# An antibody Fv against an Enterococcaceae ferredoxin

The binder covered a mixed surface on an Enterococcaceae ferredoxin: a hydrophobic patch on a helix, a neighboring loop with exposed backbone, and a largely acidic rim. None of these binders was made or assayed, so all structures and binding outcomes are predictions.

Target sequence: MKNCQIIPERCIACGICELVAPNIFEYDDEGIVRFVLEPNAQHQFIPTSEETAVLEAYRKCPVRAIVLDK

Starting Fv: VH: EVQLVQSGAEVKKPGESLKISCKGSGYDFAYYWIAWVRQMPGKGLEWMGMILAFADFTRYSPSFQGQVTISADKSITTAYLQWSSLKASDTAMYYCARPLGRWTHELAYWGQGTLVTVSS VL: DIVMTQTPLSSPVTLGQPASISCRSSQSLVRGSRKNLLSWLQQRPGQPPRLLIYKASNRASGVPDRFSGSGAGTDFTLKISRVEAEDVGVYYCMQEARYPNTFGGGTKVEIK

Residues are numbered sequentially along each chain, not by an antibody numbering scheme. Each round applied its edits to the running best.

## The heavy-chain contacts and nearby loop positions

Round 1 combined heavy-chain Met50Leu and Arg102Thr. Met50, in CDR-H2, had rested against target Leu19, while Arg102, in CDR-H3, had hydrogen-bonded to the backbone of target Ile12. Edited this way, the binder was predicted to bind more strongly, and it became the running best. Leu50 still met target Leu19, and Thr102 bonded to the backbone of target Ala13. Both new side chains are less flexible and may cost less to immobilize, but neither edit was tried alone.

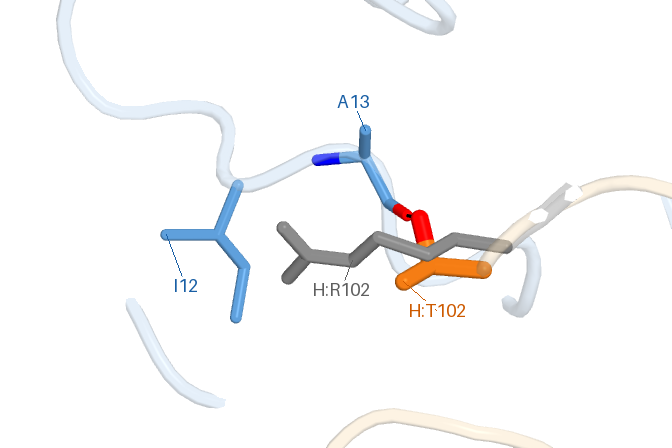
Heavy-chain Arg102Thr near target Ile12 and Ala13, with the old side chain gray, the new one orange and target residues blue. Here and below, any dashes link polar atoms that lie close in one sampled model; the text counts only contacts that most of the models share.

Round 2 tried heavy-chain Leu100Glu in CDR-H3, where the leucine had no lasting contact with the target. Predicted affinity stayed about the same, and the edit was set aside. The glutamate found no partner on the target either, which may explain why its charge mattered little.

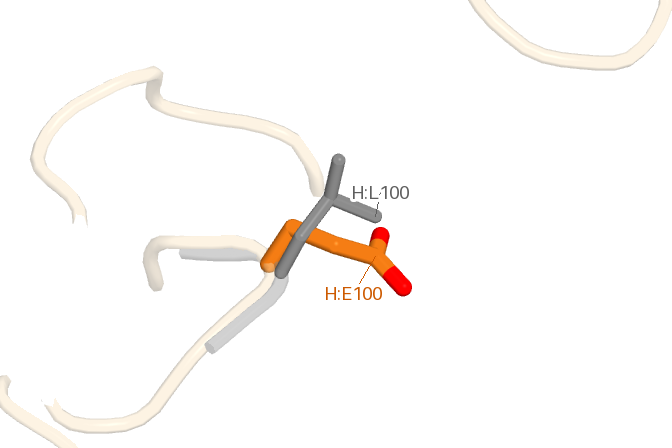
Heavy-chain Leu100Glu, with no target residue near enough to draw.

Round 3 made light-chain Leu37Pro in CDR-L1, at another leucine without a stable target contact. With this edit, the modelled binder held the target more firmly, so the proline was carried forward. Pro37 did not engage the target itself, but light-chain Arg31 now lay against target Pro22 and hydrogen-bonded to its backbone, while heavy-chain Leu52 lost touch with target Cys14. Proline restricts the backbone and may have settled the loop in a shape that placed Arg31 well.

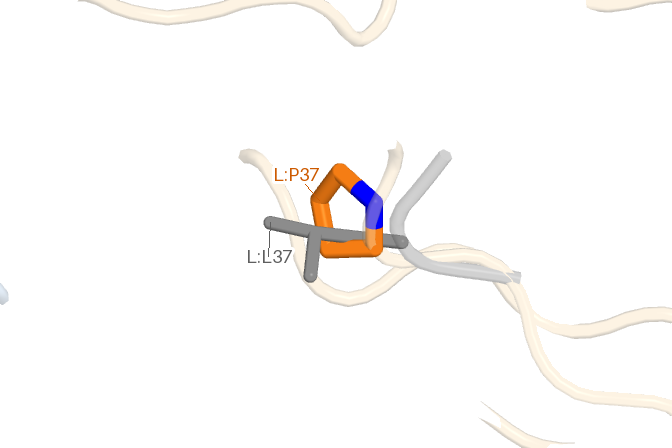
Light-chain Leu37Pro, with no target residue within drawing range.

Round 4 introduced heavy-chain Leu50Trp, replacing a leucine that sat against target Leu19. Binding was expected to be poorer, and Leu50 stayed. The tryptophan only grazed target Leu19, although heavy-chain Leu52 regained target Cys14. The rigid indole probably fitted badly in a space that had accommodated both methionine and leucine.

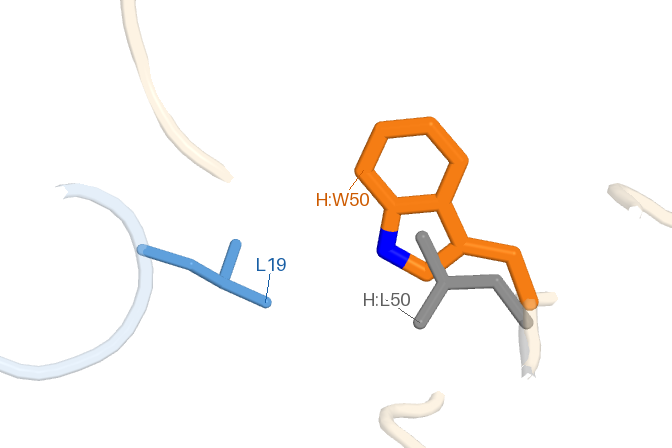
Heavy-chain Leu50Trp beside target Leu19.

## CDR-L3, CDR-H1 and CDR-H3

Round 5 tried light-chain Glu96Asp in CDR-L3, where the glutamate had no consistent target partner. The edit yielded a binder predicted to be roughly equivalent to the running best and was not kept. Aspartate likewise made no lasting contact, and shortening an unengaged side chain while preserving its charge presumably changed little.

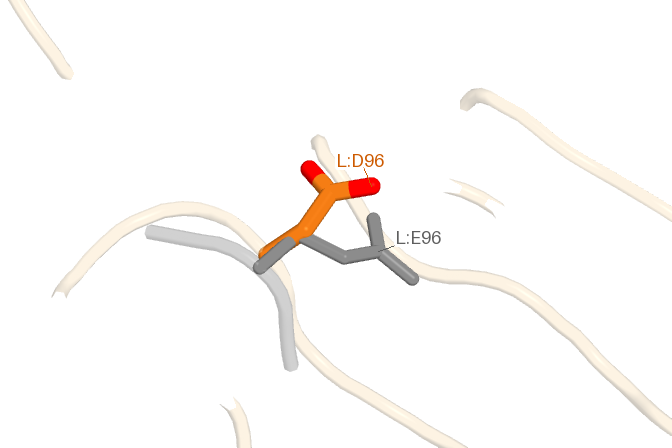
Light-chain Glu96Asp, with no target residue close enough to show.

Round 6 made heavy-chain Trp33Leu in CDR-H1. The tryptophan had hydrogen-bonded to the backbone of target Cys14 and covered target Ile16 and Leu19. Computed binding deteriorated sharply, and the edit was dropped. Leu33 merely brushed target Leu19. CDR-H2 contacts also rearranged: heavy-chain Phe54 and Ala55 gained target Ile16 but lost target Ile12 and Pro62, respectively. Leucine has neither the indole's broad face nor its NH donor, and losing both likely unsettled the neighboring contacts.

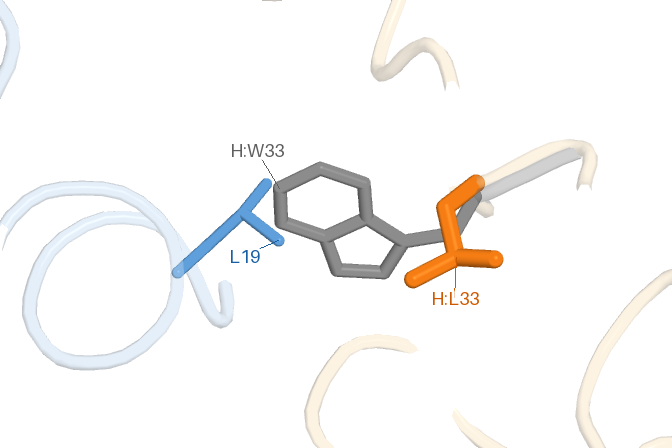
Heavy-chain Trp33Leu near target Leu19, with the old binder laid onto the new pose.

Round 7 tried heavy-chain Glu106Asp, at a CDR-H3 position with no persistent target contact. So edited, the binder was predicted to bind about as strongly, and Glu106 remained. Aspartate did not engage the target either, so this conservative swap probably left the interface undisturbed.

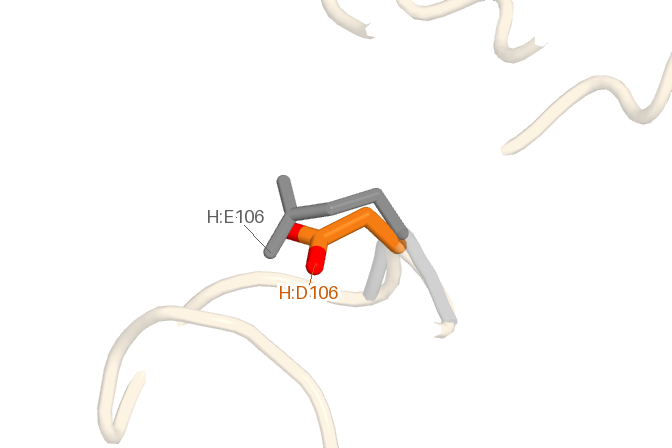
Heavy-chain Glu106Asp, with no target residue near enough to appear.

Round 8 made heavy-chain Gly101Leu in the same loop, where the glycine also lacked a stable target contact. Predicted affinity went up, and this variant became the running best. Leu101 formed no lasting contact, so the contacts did not explain the gain. One possibility is that replacing a flexible glycine steadied CDR-H3.

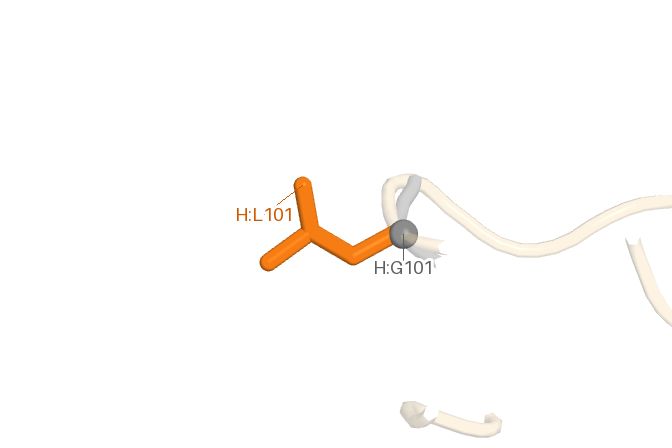
Heavy-chain Gly101Leu, with no target residue in drawing range.

Round 9 tried heavy-chain Trp33Phe, replacing the indole that bonded to target Cys14 and lay over target Ile16 and Leu19. In the prediction, the binder held the target less firmly, and Trp33 was retained. Phe33 leaned on target Cys14 and Gly15, and heavy-chain Leu52 also reached that cysteine, but the tryptophan's hydrogen bond and hydrophobic contacts were gone. An aromatic ring alone was apparently not enough.

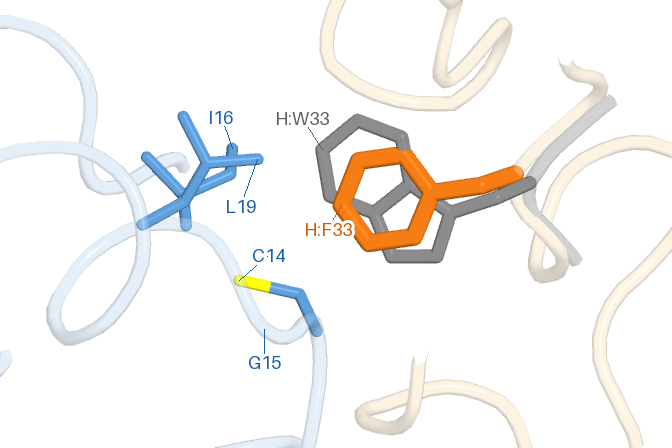
Heavy-chain Trp33Phe with target Cys14, Gly15, Ile16 and Leu19.

## CDR-H2 and the target helices

Round 10 made heavy-chain Arg59Tyr, where the arginine had formed a salt bridge with target Glu56. Binding was expected to be poorer, so the edit was discarded. Tyr59 settled against target Leu19, which gained light-chain Tyr99 as a packing partner but lost heavy-chain Leu50. A hydrogen bond appeared between heavy-chain His105 and target Glu18, while that between light-chain Arg98 and target Asn23 disappeared. The new contacts seemingly could not make up for the charge pair and the other losses.

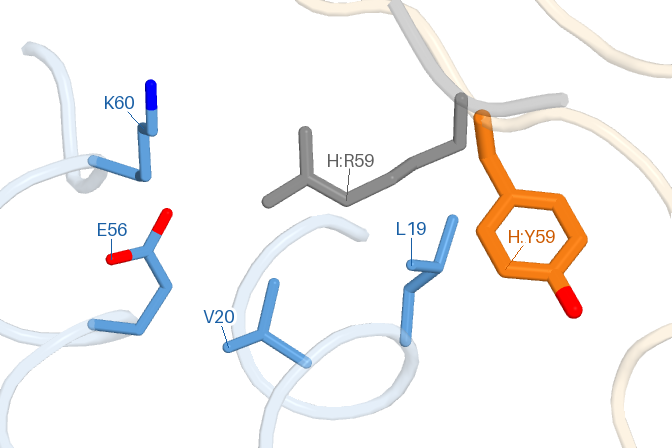
Heavy-chain Arg59Tyr with target Leu19, Val20, Glu56 and Lys60.

Round 11 tried heavy-chain Phe57Val. The phenyl ring had spanned target Ile16, Leu19, Val20 and Lys60. The edit yielded a binder computed to be looser, and Phe57 stayed. Valine reached only target Ile16 and Lys60. Heavy-chain Arg59 took over from Leu50 in touching target Leu19, and light-chain Arg98 lost its bond to target Asn23. Although hydrophobic, valine was probably too short to bridge the patch.

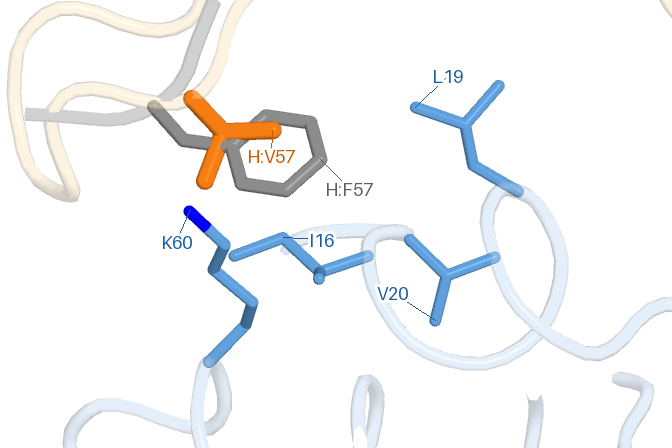
Heavy-chain Phe57Val with target Ile16, Leu19, Val20 and Lys60.

Round 12 introduced heavy-chain Leu52Ser, where the leucine had rested on target Ile16. Predicted binding deteriorated, and the edit was not adopted. Serine only skimmed target Leu19, and the binder moved on the target. Heavy-chain Phe54 and Ala55 picked up target Ile16, but heavy-chain Trp33 lost both that residue and its bond to target Cys14. The leucine may have served as a hydrophobic spacer that kept its neighbors in register.

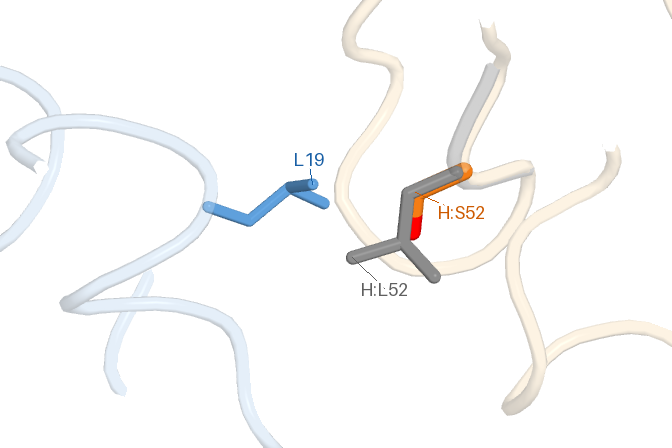
Heavy-chain Leu52Ser near target Leu19, with the old binder superimposed on the new pose.

Round 13 paired heavy-chain Phe57Leu and Arg59Ser, replacing the ring across target Ile16, Leu19, Val20 and Lys60 and the arginine paired with target Glu56. The edited binder was predicted to bind far less strongly, and neither edit was kept. Leu57 held the ring's contacts except target Val20, while Ser59 touched target Leu19 and offered no salt bridge. Heavy-chain Ala55 also left target Pro62. Reduced coverage and the lost charge may both have contributed, though their shares could not be separated.

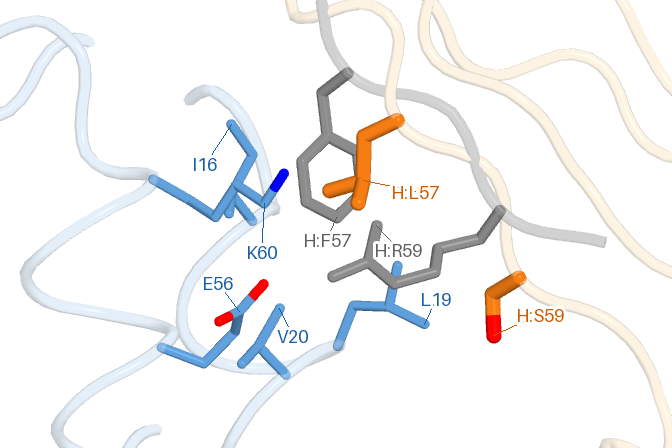
Heavy-chain Phe57Leu and Arg59Ser with target Ile16, Leu19, Val20, Glu56 and Lys60.

## The acidic rim and the central patch

Round 14 combined heavy-chain Trp103Arg with light-chain Arg31Lys. Trp103, in CDR-H3, had lain against target Ala13, Tyr27, Glu30 and Gly31. Arg31 had touched target Glu18 and Pro22, forming a salt bridge with the former and a hydrogen bond to the latter's backbone. Predicted affinity fell steeply, and both edits were dropped. The complex could not be modelled reliably, leaving the new contacts unknown. Arginine lacks a broad aromatic face and lysine has fewer ways to hydrogen-bond than arginine, so either edit or both could have been responsible.

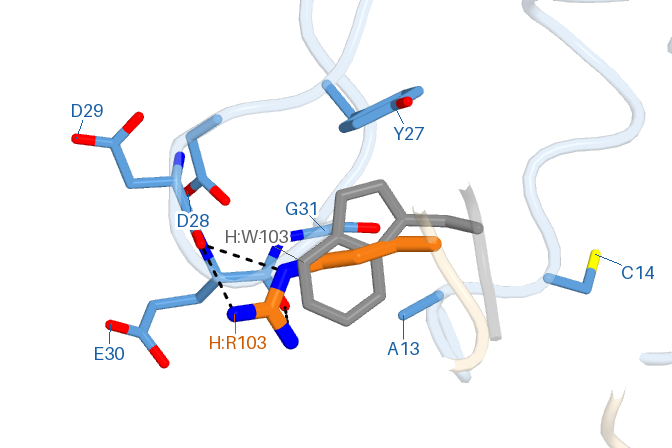
Heavy-chain Trp103Arg with target residues including Ala13, Tyr27, Glu30 and Gly31.

Round 15 made light-chain Lys35Gly and Tyr99Thr. Lys35, in CDR-L1, had no regular target partner, and Tyr99, in CDR-L3, only grazed target Leu19. With these edits, the modelled binder held the target about as firmly, so the running best stood. Gly35 remained unengaged, and Thr99 packed against target Leu19. Light-chain Arg31 and Ser33 gained bonds to the backbones of target Phe25 and Tyr27, respectively, while the serine lost its bond to target Glu26. These exchanges may have roughly cancelled.

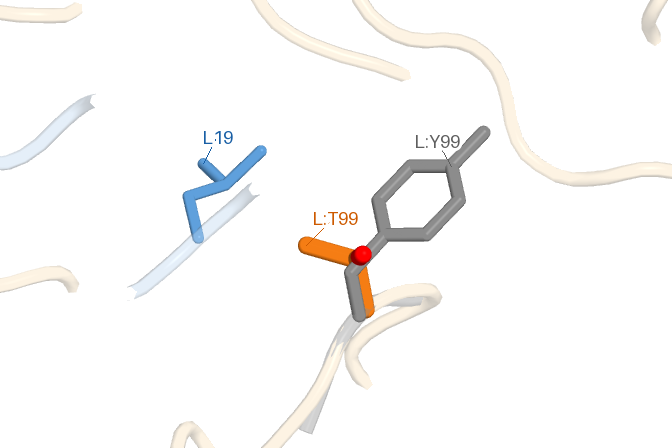
Light-chain Tyr99Thr beside target Leu19.

Round 16 tried heavy-chain Trp33His, at the tryptophan that joined a bond to target Cys14 with packing against target Ile16 and Leu19. Binding was expected to be poorer, and the tryptophan stayed. Histidine preserved the hydrogen bond but lost the packing. Taken with leucine and phenylalanine, this suggested that the site needed a donor and a large hydrophobic ring together.

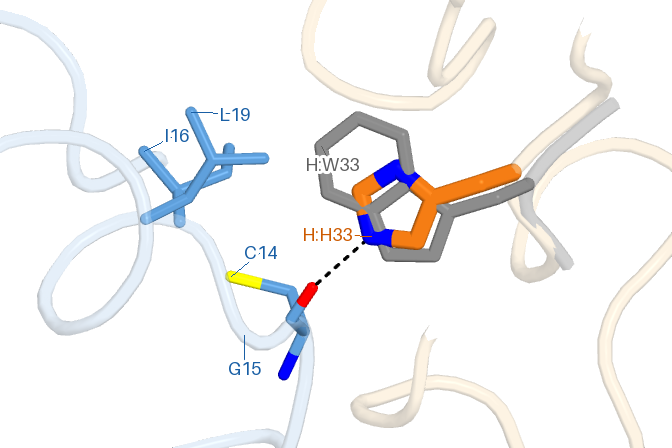
Heavy-chain Trp33His with target Cys14, Gly15, Ile16 and Leu19.

Round 17 made heavy-chain Trp103Tyr, replacing the indole that met target Ala13, Tyr27, Glu30 and Gly31. The edit yielded a binder predicted to be about equivalent to the running best and was not carried forward. Tyrosine kept those contacts and added a hydrogen bond to the backbone of target Asp29. Either aromatic ring appeared to serve, with the added bond perhaps only replacing one to water.

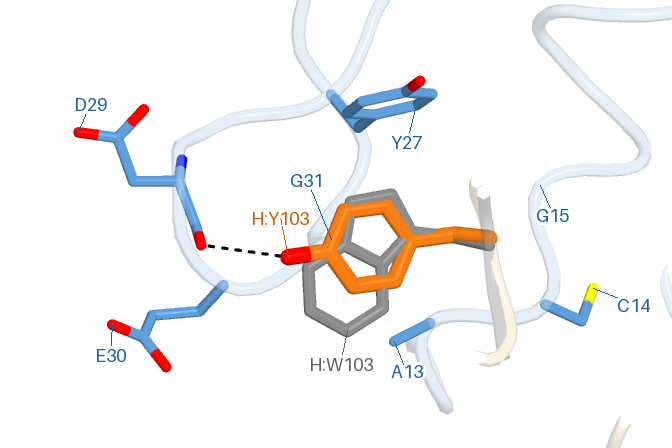
Heavy-chain Trp103Tyr with target residues including Ala13, Tyr27, Asp29, Glu30 and Gly31.

## The whole interface

The overall best was the design from round 8, carrying heavy-chain Met50Leu, Gly101Leu and Arg102Thr with light-chain Leu37Pro. It was predicted to bind far better than the starting Fv, and its interface was modelled with confidence.

Final Fv: VH: EVQLVQSGAEVKKPGESLKISCKGSGYDFAYYWIAWVRQMPGKGLEWMGLILAFADFTRYSPSFQGQVTISADKSITTAYLQWSSLKASDTAMYYCARPLLTWTHELAYWGQGTLVTVSS VL: DIVMTQTPLSSPVTLGQPASISCRSSQSLVRGSRKNPLSWLQQRPGQPPRLLIYKASNRASGVPDRFSGSGAGTDFTLKISRVEAEDVGVYYCMQEARYPNTFGGGTKVEIK

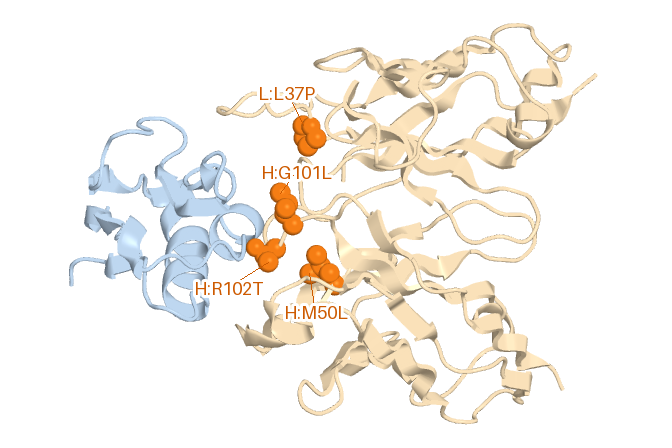
The final complex, with the target pale blue, the binder pale orange and side chains that differ from the start as orange spheres.

The predictions favored a closely fitted heavy-chain cover over target Ile16 and Leu19. That meant tryptophan at 33 for packing and a bond to the target backbone, leucine at 50 and 52, and phenylalanine at 57. They disfavored smaller side chains at 33, 52 and 57, and the bulk of tryptophan at 50.

Around that patch, they favored heavy-chain Arg59 opposite target Glu56 over an uncharged replacement, and accepted tryptophan or tyrosine at heavy-chain 103. The best design also placed heavy-chain Thr102 at the backbone of target Ala13 and light-chain Arg31 at target Glu18, though neither contribution was isolated. Away from direct contact, the predictions favored light-chain Pro37 and heavy-chain Leu101, possibly because they steadied the loops that met the target.